A nanobody against a bacterial HTH merR-type domain-containing protein

The target is a bacterial HTH merR-type domain-containing protein: MAISGSPKKIAQDIADGYQSLTPPGLKQYSAQDLKTILSVLQLVRREIRQIQIPLEDILLIKAKNVKLSRLNQAEMVLRSYCRKKRILL

The starting nanobody, numbered sequentially along its chain: EVQLVESGGGLVQPGGSLRLSCAASGFSIRLLGMAWFRQAPGKEREFVAESRLFSDPDYGASVVGRFTMSRDDSKNTVYLQMNSLRAEDTAVYYCAANVDPRNRGRADYWGQGTLVTVSS

A model of the two together, with the target as the first chain:
């Protein structure tokens, strides 16, 4: 099954906490779609990392770190799935 | 100090429009999920709208198509444009900050609310 709509939206929803990647959910994607998902995870992570936040804004710093953590966890799940299925990224 | 201040409520006729504002101070709304809720007398608090960082806004079924939520991060403010107002929209409208994406009824900060009355 191909990615519906903008691929970047998957990573954006993951960062916002409205979606997560799971092995059952990843079965619907082709190898090419999985590469695309990895690419957009890395793109959105880079965009968030570039946001500069004053050290005194504790809530915003925490919000940034939570979003980065969600993206990192999603990438770990994706890479683990691809390794088990012998899909080259 | 952390504060959310709603404004723009008032009396309006059915079919009319109203724009609510929620200004945040003491923290930046950038990167945070922000939401509007409302509570009519004798009823439980109802989800109205949620603004997300990357994703499109989400709306409660009773207001979808009539209300539009937006945010202006440079002014640290979120807005709720309410069109085609009905008597059933009469409520105190609350702004909420850092909404839990898994449980919308949970948020770290809440405003004191602004009253909207829709009456002939």

All structures and outcomes here are computed predictions, not laboratory measurements.

We begin with R52T and F54K in the nanobody's CDR2, and the design ranks worse. R52 rested against the target's Y18, while F54 lay among its Q12, A15, V44 and I48. The variant cannot be placed reliably, perhaps because both replacements give up broad, flat packing surfaces. We keep the starting sequence as the working design.

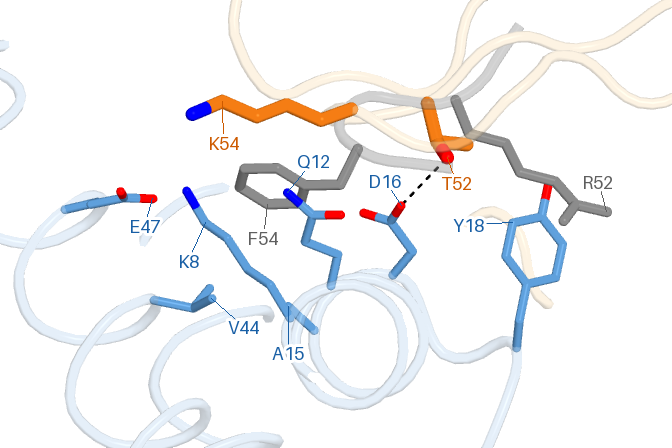
F54K and R52T near the target's Q12, Y18 and V44, with old side chains gray, new ones orange and target residues blue. Here and below, any dashes link polar atoms that lie close in one sampled model; a bond that most other predictions lack is treated as absent in the text.

Round two tries E50Q and F54H, and predicted affinity rises. H54 gives up the hydrophobic contacts but stays against the target's Q12 and hydrogen bonds to its D16. Q50 loses a hydrogen bond to the target's Y18, while the binder's S55 gains one to K9. A polar ring may suit this charged stretch of helix, though the pair shares the credit. Both carry forward.

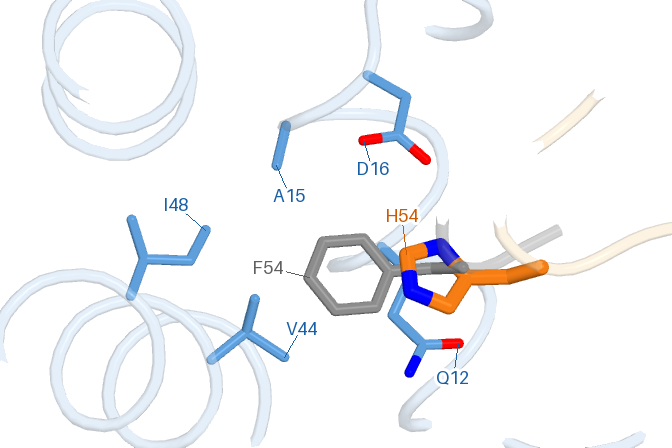
F54H beside the target's Q12, D16, V44 and I48.

With S28T in CDR1 and P101R in CDR3, predicted binding is reduced. S28 made a backbone hydrogen bond to the target's D57, and P101 fitted against its G17 and Y18. No dependable pose emerges; a long, flexible arginine may be a poor substitute for that compact ring.

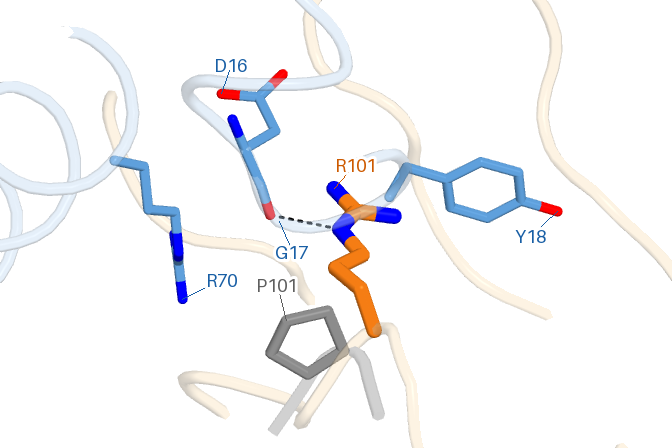
P101R near the target's G17, Y18 and R70.

Next come S28N and H54G, which are predicted to be harmful. N28 reaches the target's I51, but glycine has no side chain to continue the histidine's work at Q12 and D16. The nanobody shifts, and its F27 and L32 leave the target's L59. A new salt bridge from the binder's R30 to E47 apparently cannot compensate.

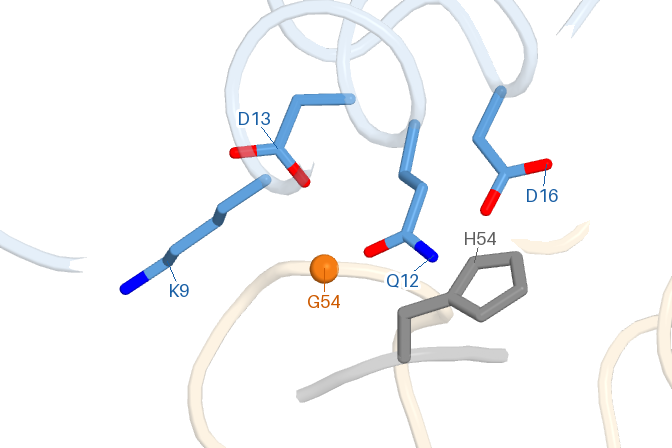
H54G beside the target's Q12 and D16.

Round five pairs S51D with P101L, and predicted affinity falls. The binder's position 51 only brushed the target before, and now makes no lasting contact. L101 leans on the target's D16 instead of G17 and Y18, probably a poor trade for a hydrophobic side chain.

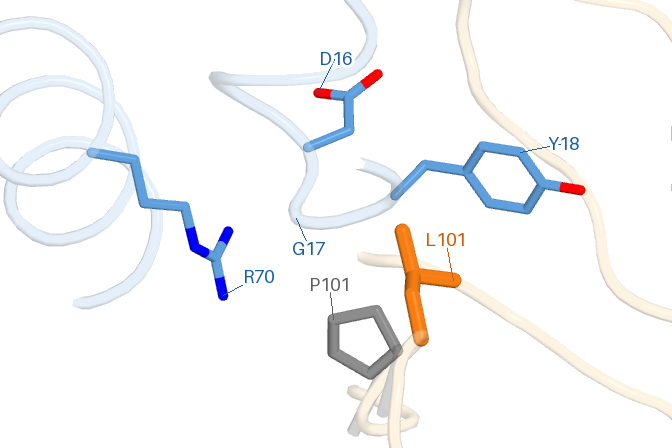
P101L near the target's D16, G17 and Y18.

L32F, S51N, R102K and Y109S together rank far worse, leaving no trustworthy pose. The binder's S51 and R102 were peripheral, but L32 and Y109 both covered the target's L59. Shrinking tyrosine to serine plausibly strips away hydrophobic contact, although we cannot separate the replacements.

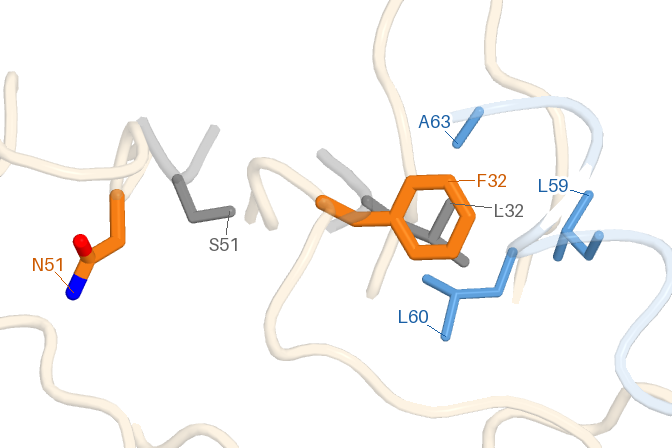
L32F and S51N, with the target's L59, L60 and A63.

For L32H with H54Q, predicted binding is greatly reduced, and the placement is again uncertain. Histidine brings polarity to where leucine met the target's L59, and glutamine removes the ring beside its Q12. Either could be costly.

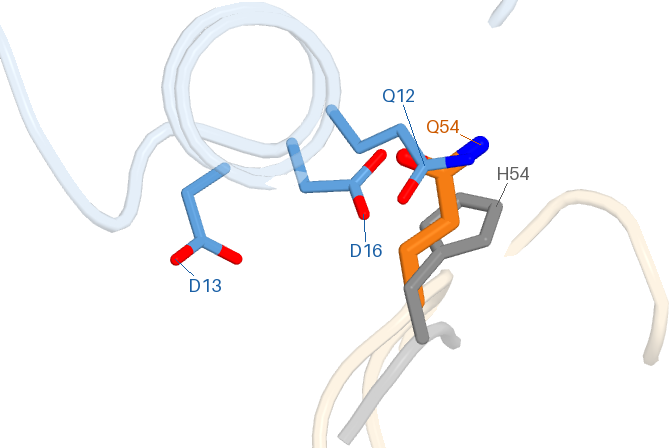
H54Q laid onto the earlier pose, near the target's Q12 and D16.

Round eight combines L32F, H54Y, N98E and Y109W, and the nanobody is predicted to bind far better. It settles into a shifted pose. F32 moves from the target's L59 to L60, A63 and K67, while W109 spans L59 and L60, and the binder's V2 and F27 also meet L60. Y54 lies along the target's K8, K9 and Q12 and hydrogen bonds to E47. E98 trades contact with L59 for a salt bridge to the target's K67, despite sitting near the like-charged D16.

Larger aromatic rings probably cover the exposed leucines more fully, and tyrosine offers both a face for lysine chains and a polar tip. L32F also appeared in round six, so its company evidently matters. All four replacements enter the working design.

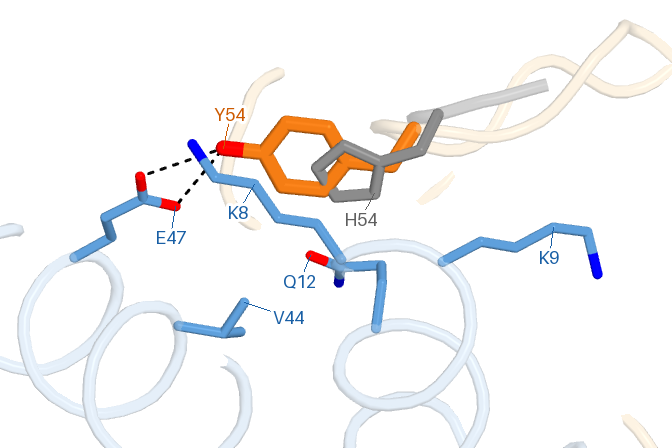
H54Y, with the old binder laid onto the new pose, near the target's K8, K9, Q12 and E47.

Now we try F27Y and R52I, and predicted affinity falls sharply. F27 touched the target's L60, while R52 formed salt bridges with its D13 and D16 and rested on Y18. The model finds no convincing pose, possibly because isoleucine leaves those acids without their partner.

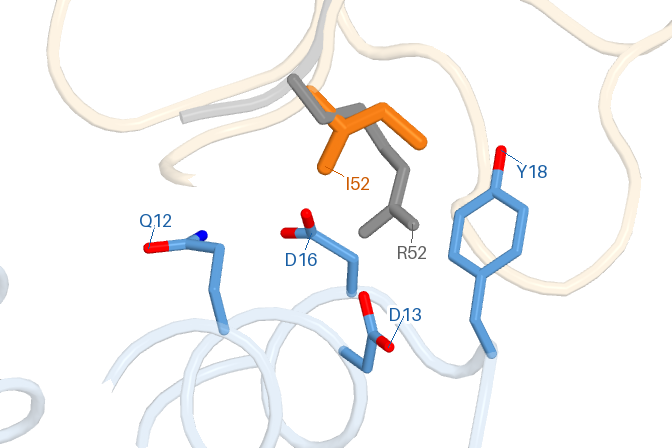
R52I laid onto the earlier pose, near the target's D13, D16 and Y18.

F27W and L31T, both in CDR1, rank far worse as well. With no reliable pose, we can only infer that tryptophan crowds the target's L60, or that threonine is too short and polar to replace leucine against its I51 and K67.

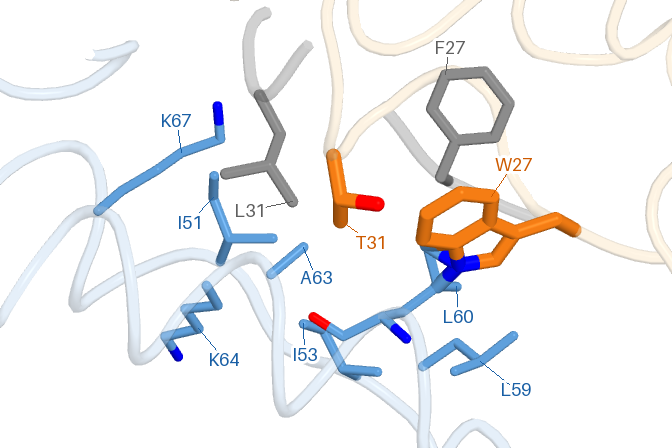
L31T and F27W near the target's I51, L60 and K67.

Round eleven brings F32I, Y54S, S55G and E98R, a set predicted to be very harmful. The pose shifts, and I32 touches the target's L59 and L60 rather than reaching A63 and K67. S54 retains only Q12, and G55 has no persistent contact. The charge reversal at 98 removes the salt bridge to the target's K67, and the binder's R52 loses its bridge to D16. Smaller side chains and lost charge pairs probably both contribute.

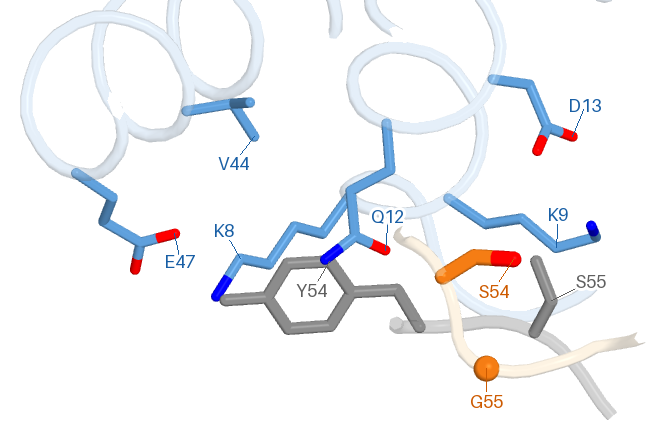
Y54S and S55G near the target's K9, Q12 and E47.

With L31T, R52L, L53I and Y54I, the design is predicted to bind far worse and cannot be positioned with confidence. L31 is shortened again, and L53, against the target's Q12, changes shape. CDR2 also loses the groups that paired with the target's D13, D16 and E47, which aliphatic side chains cannot imitate.

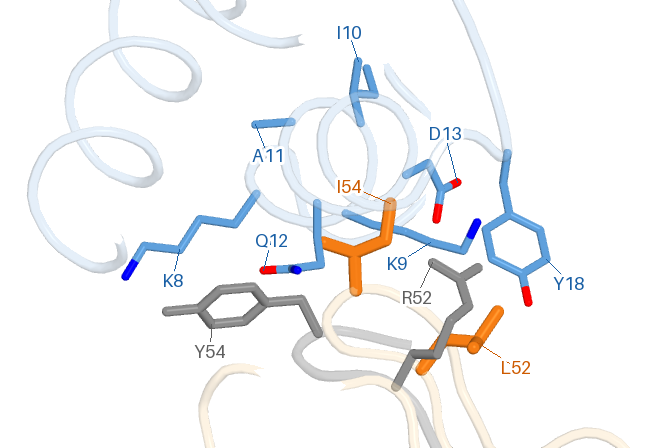
Y54I and R52L laid onto the earlier pose, near the target's K9, Q12, D13 and Y18.

Then come F27Y, L31I, R52P and V99P, and predicted binding drops steeply, with no clear pose. The first two alter CDR1's fit against the target's L60 and I51. V99 only grazed the target's Y18, but prolines may distort the loops, and R52P again removes the salt bridges.

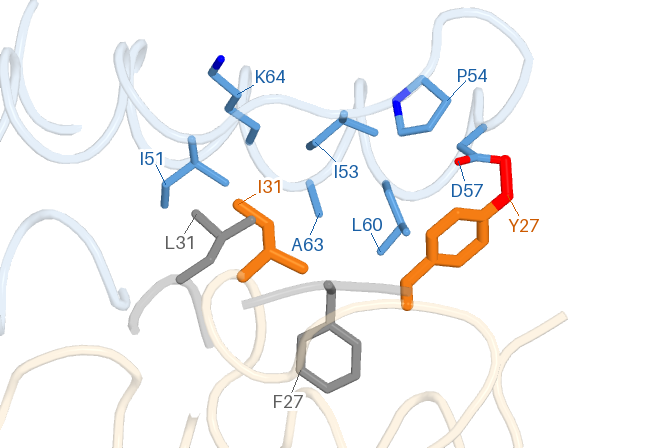
L31I and F27Y near the target's I51, L60 and K64.

Round fourteen, Y54F with W109Y, ranks far worse. The replacements look conservative, yet no credible pose remains. Phenylalanine cannot hydrogen bond to the target's E47, and tyrosine offers less surface for its L59 and L60, so being aromatic may not be enough.

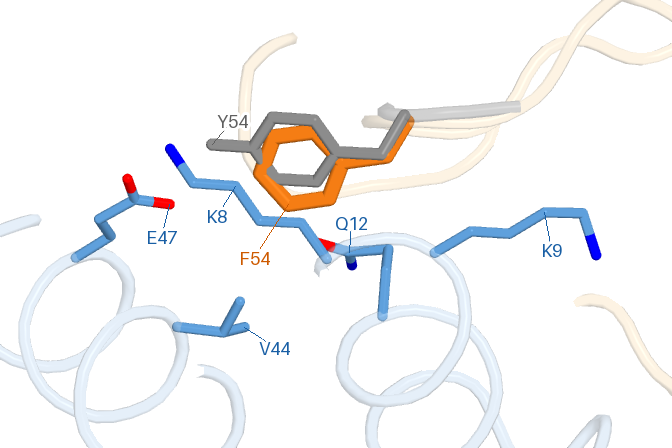
Y54F laid onto the earlier pose, near the target's Q12 and E47.

S28W, R52K, S55N and E98D send predicted affinity far down, leaving the pose unresolved. Both serines were at the fringe of the interface. The charges are preserved, but lysine lacks arginine's forked tip for the target's D13 and D16, and aspartate may fall short of its K67. The bulk at 28 could also interfere.

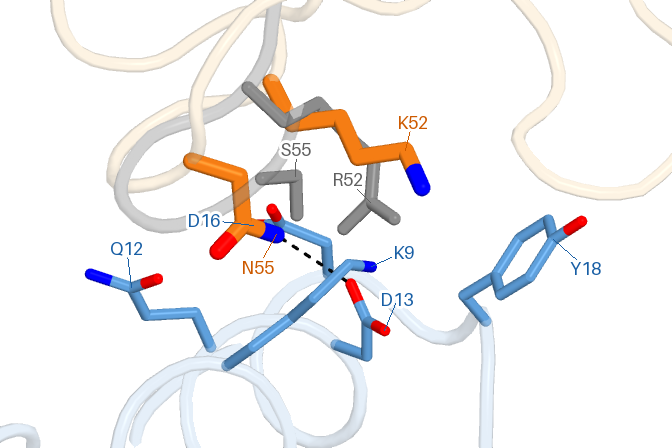
R52K and S55N near the target's D13, D16 and Y18.

The pair R30P and Y54H is predicted to be strongly harmful, again without a dependable pose. R30 made only glancing contact with the target's E47 and I51, though proline could bend CDR1. Histidine served in the earlier pose, but may not reach the target's E47 in this one.

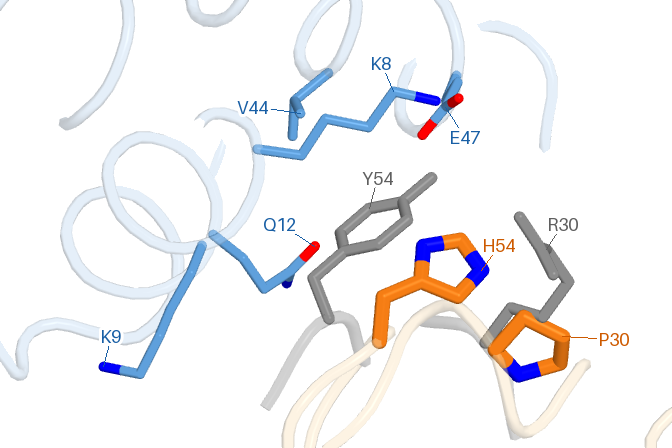
Y54H and R30P laid onto the earlier pose, near the target's K9, Q12 and E47.

In round seventeen, Q50E and S55G rank worse. E50 keeps the hydrogen bond to the target's Y18, and G55 remains marginal. Nearby, the binder's L53 leaves Q12, and Y54 leaves K9 while gaining a backbone hydrogen bond to Q12. These modest changes do not clearly explain the result.

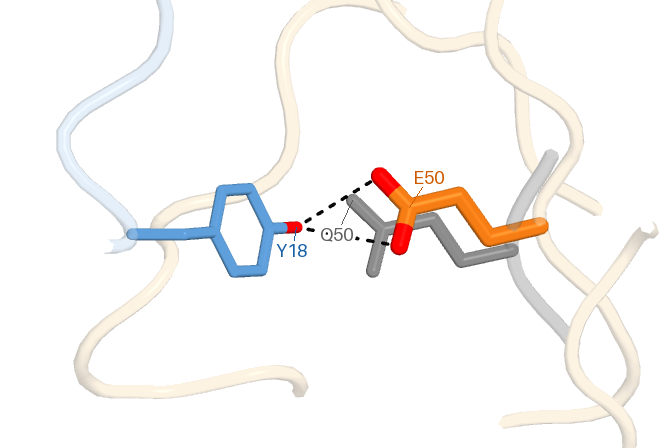
Q50E beside the target's Y18.

For Y54G with W109Y, predicted binding is much reduced, and no placement is convincing. Glycine removes the whole ring that lay along the target's K8, K9 and Q12, while the cover over its L59 and L60 shrinks as in round fourteen.

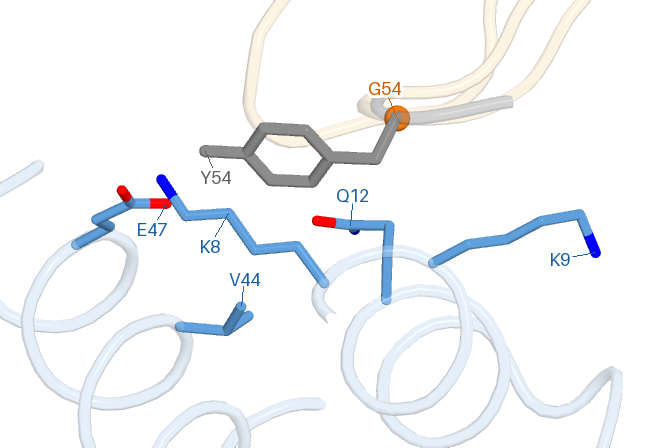
Y54G laid onto the earlier pose, near the target's K8, K9, Q12 and E47.

Round nineteen tries S28P and L53K, and predicted binding is improved. Where serine only skimmed the target's I51, proline now sits against it. K53 preserves leucine's contact with the target's Q12 and adds a salt bridge to E47. Each seems to add something without sacrificing an existing contact, though neither is tested alone. We keep both.

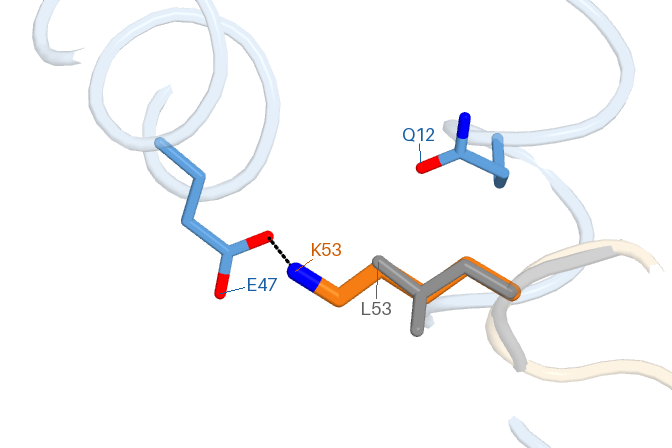
L53K beside the target's Q12 and E47.

That gives us the best design overall, carrying S28P, L32F, E50Q, L53K, F54Y, N98E and Y109W. It ranks far better than the start and has a confidently predicted interface.

Its sequence is: EVQLVESGGGLVQPGGSLRLSCAASGFPIRLFGMAWFRQAPGKEREFVAQSRKYSDPDYGASVVGRFTMSRDDSKNTVYLQMNSLRAEDTAVYYCAAEVDPRNRGRADWWGQGTLVTVSS

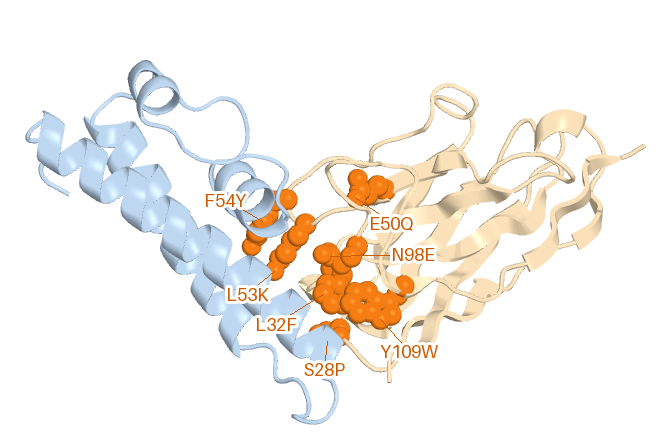
The final complex, with the target pale blue, the binder pale orange and side chains that differ from the start as orange spheres.

So what does this target want? The predictions favor hydrophobic cover over its I51, L59, L60 and A63, supplied by the binder's F27, F32 and W109, with help from V2, P28 and L31. On the polar side they favor long, complementary side chains: R52 for the target's D13 and D16, K53 for E47, and E98 for K67. Binder position 54 does best as tyrosine, which combines packing with a hydrogen bond to E47. At the target's Y18, the favored partners are a hydrogen-bonding Q50 and a compact P101.

The predictions argue against shrinking the aromatic side chains, replacing R52 or P101, reversing the charge at 98, and assuming that a similar residue will do. Because the replacements always came in groups, these are preferences inferred from combinations rather than effects established one position at a time.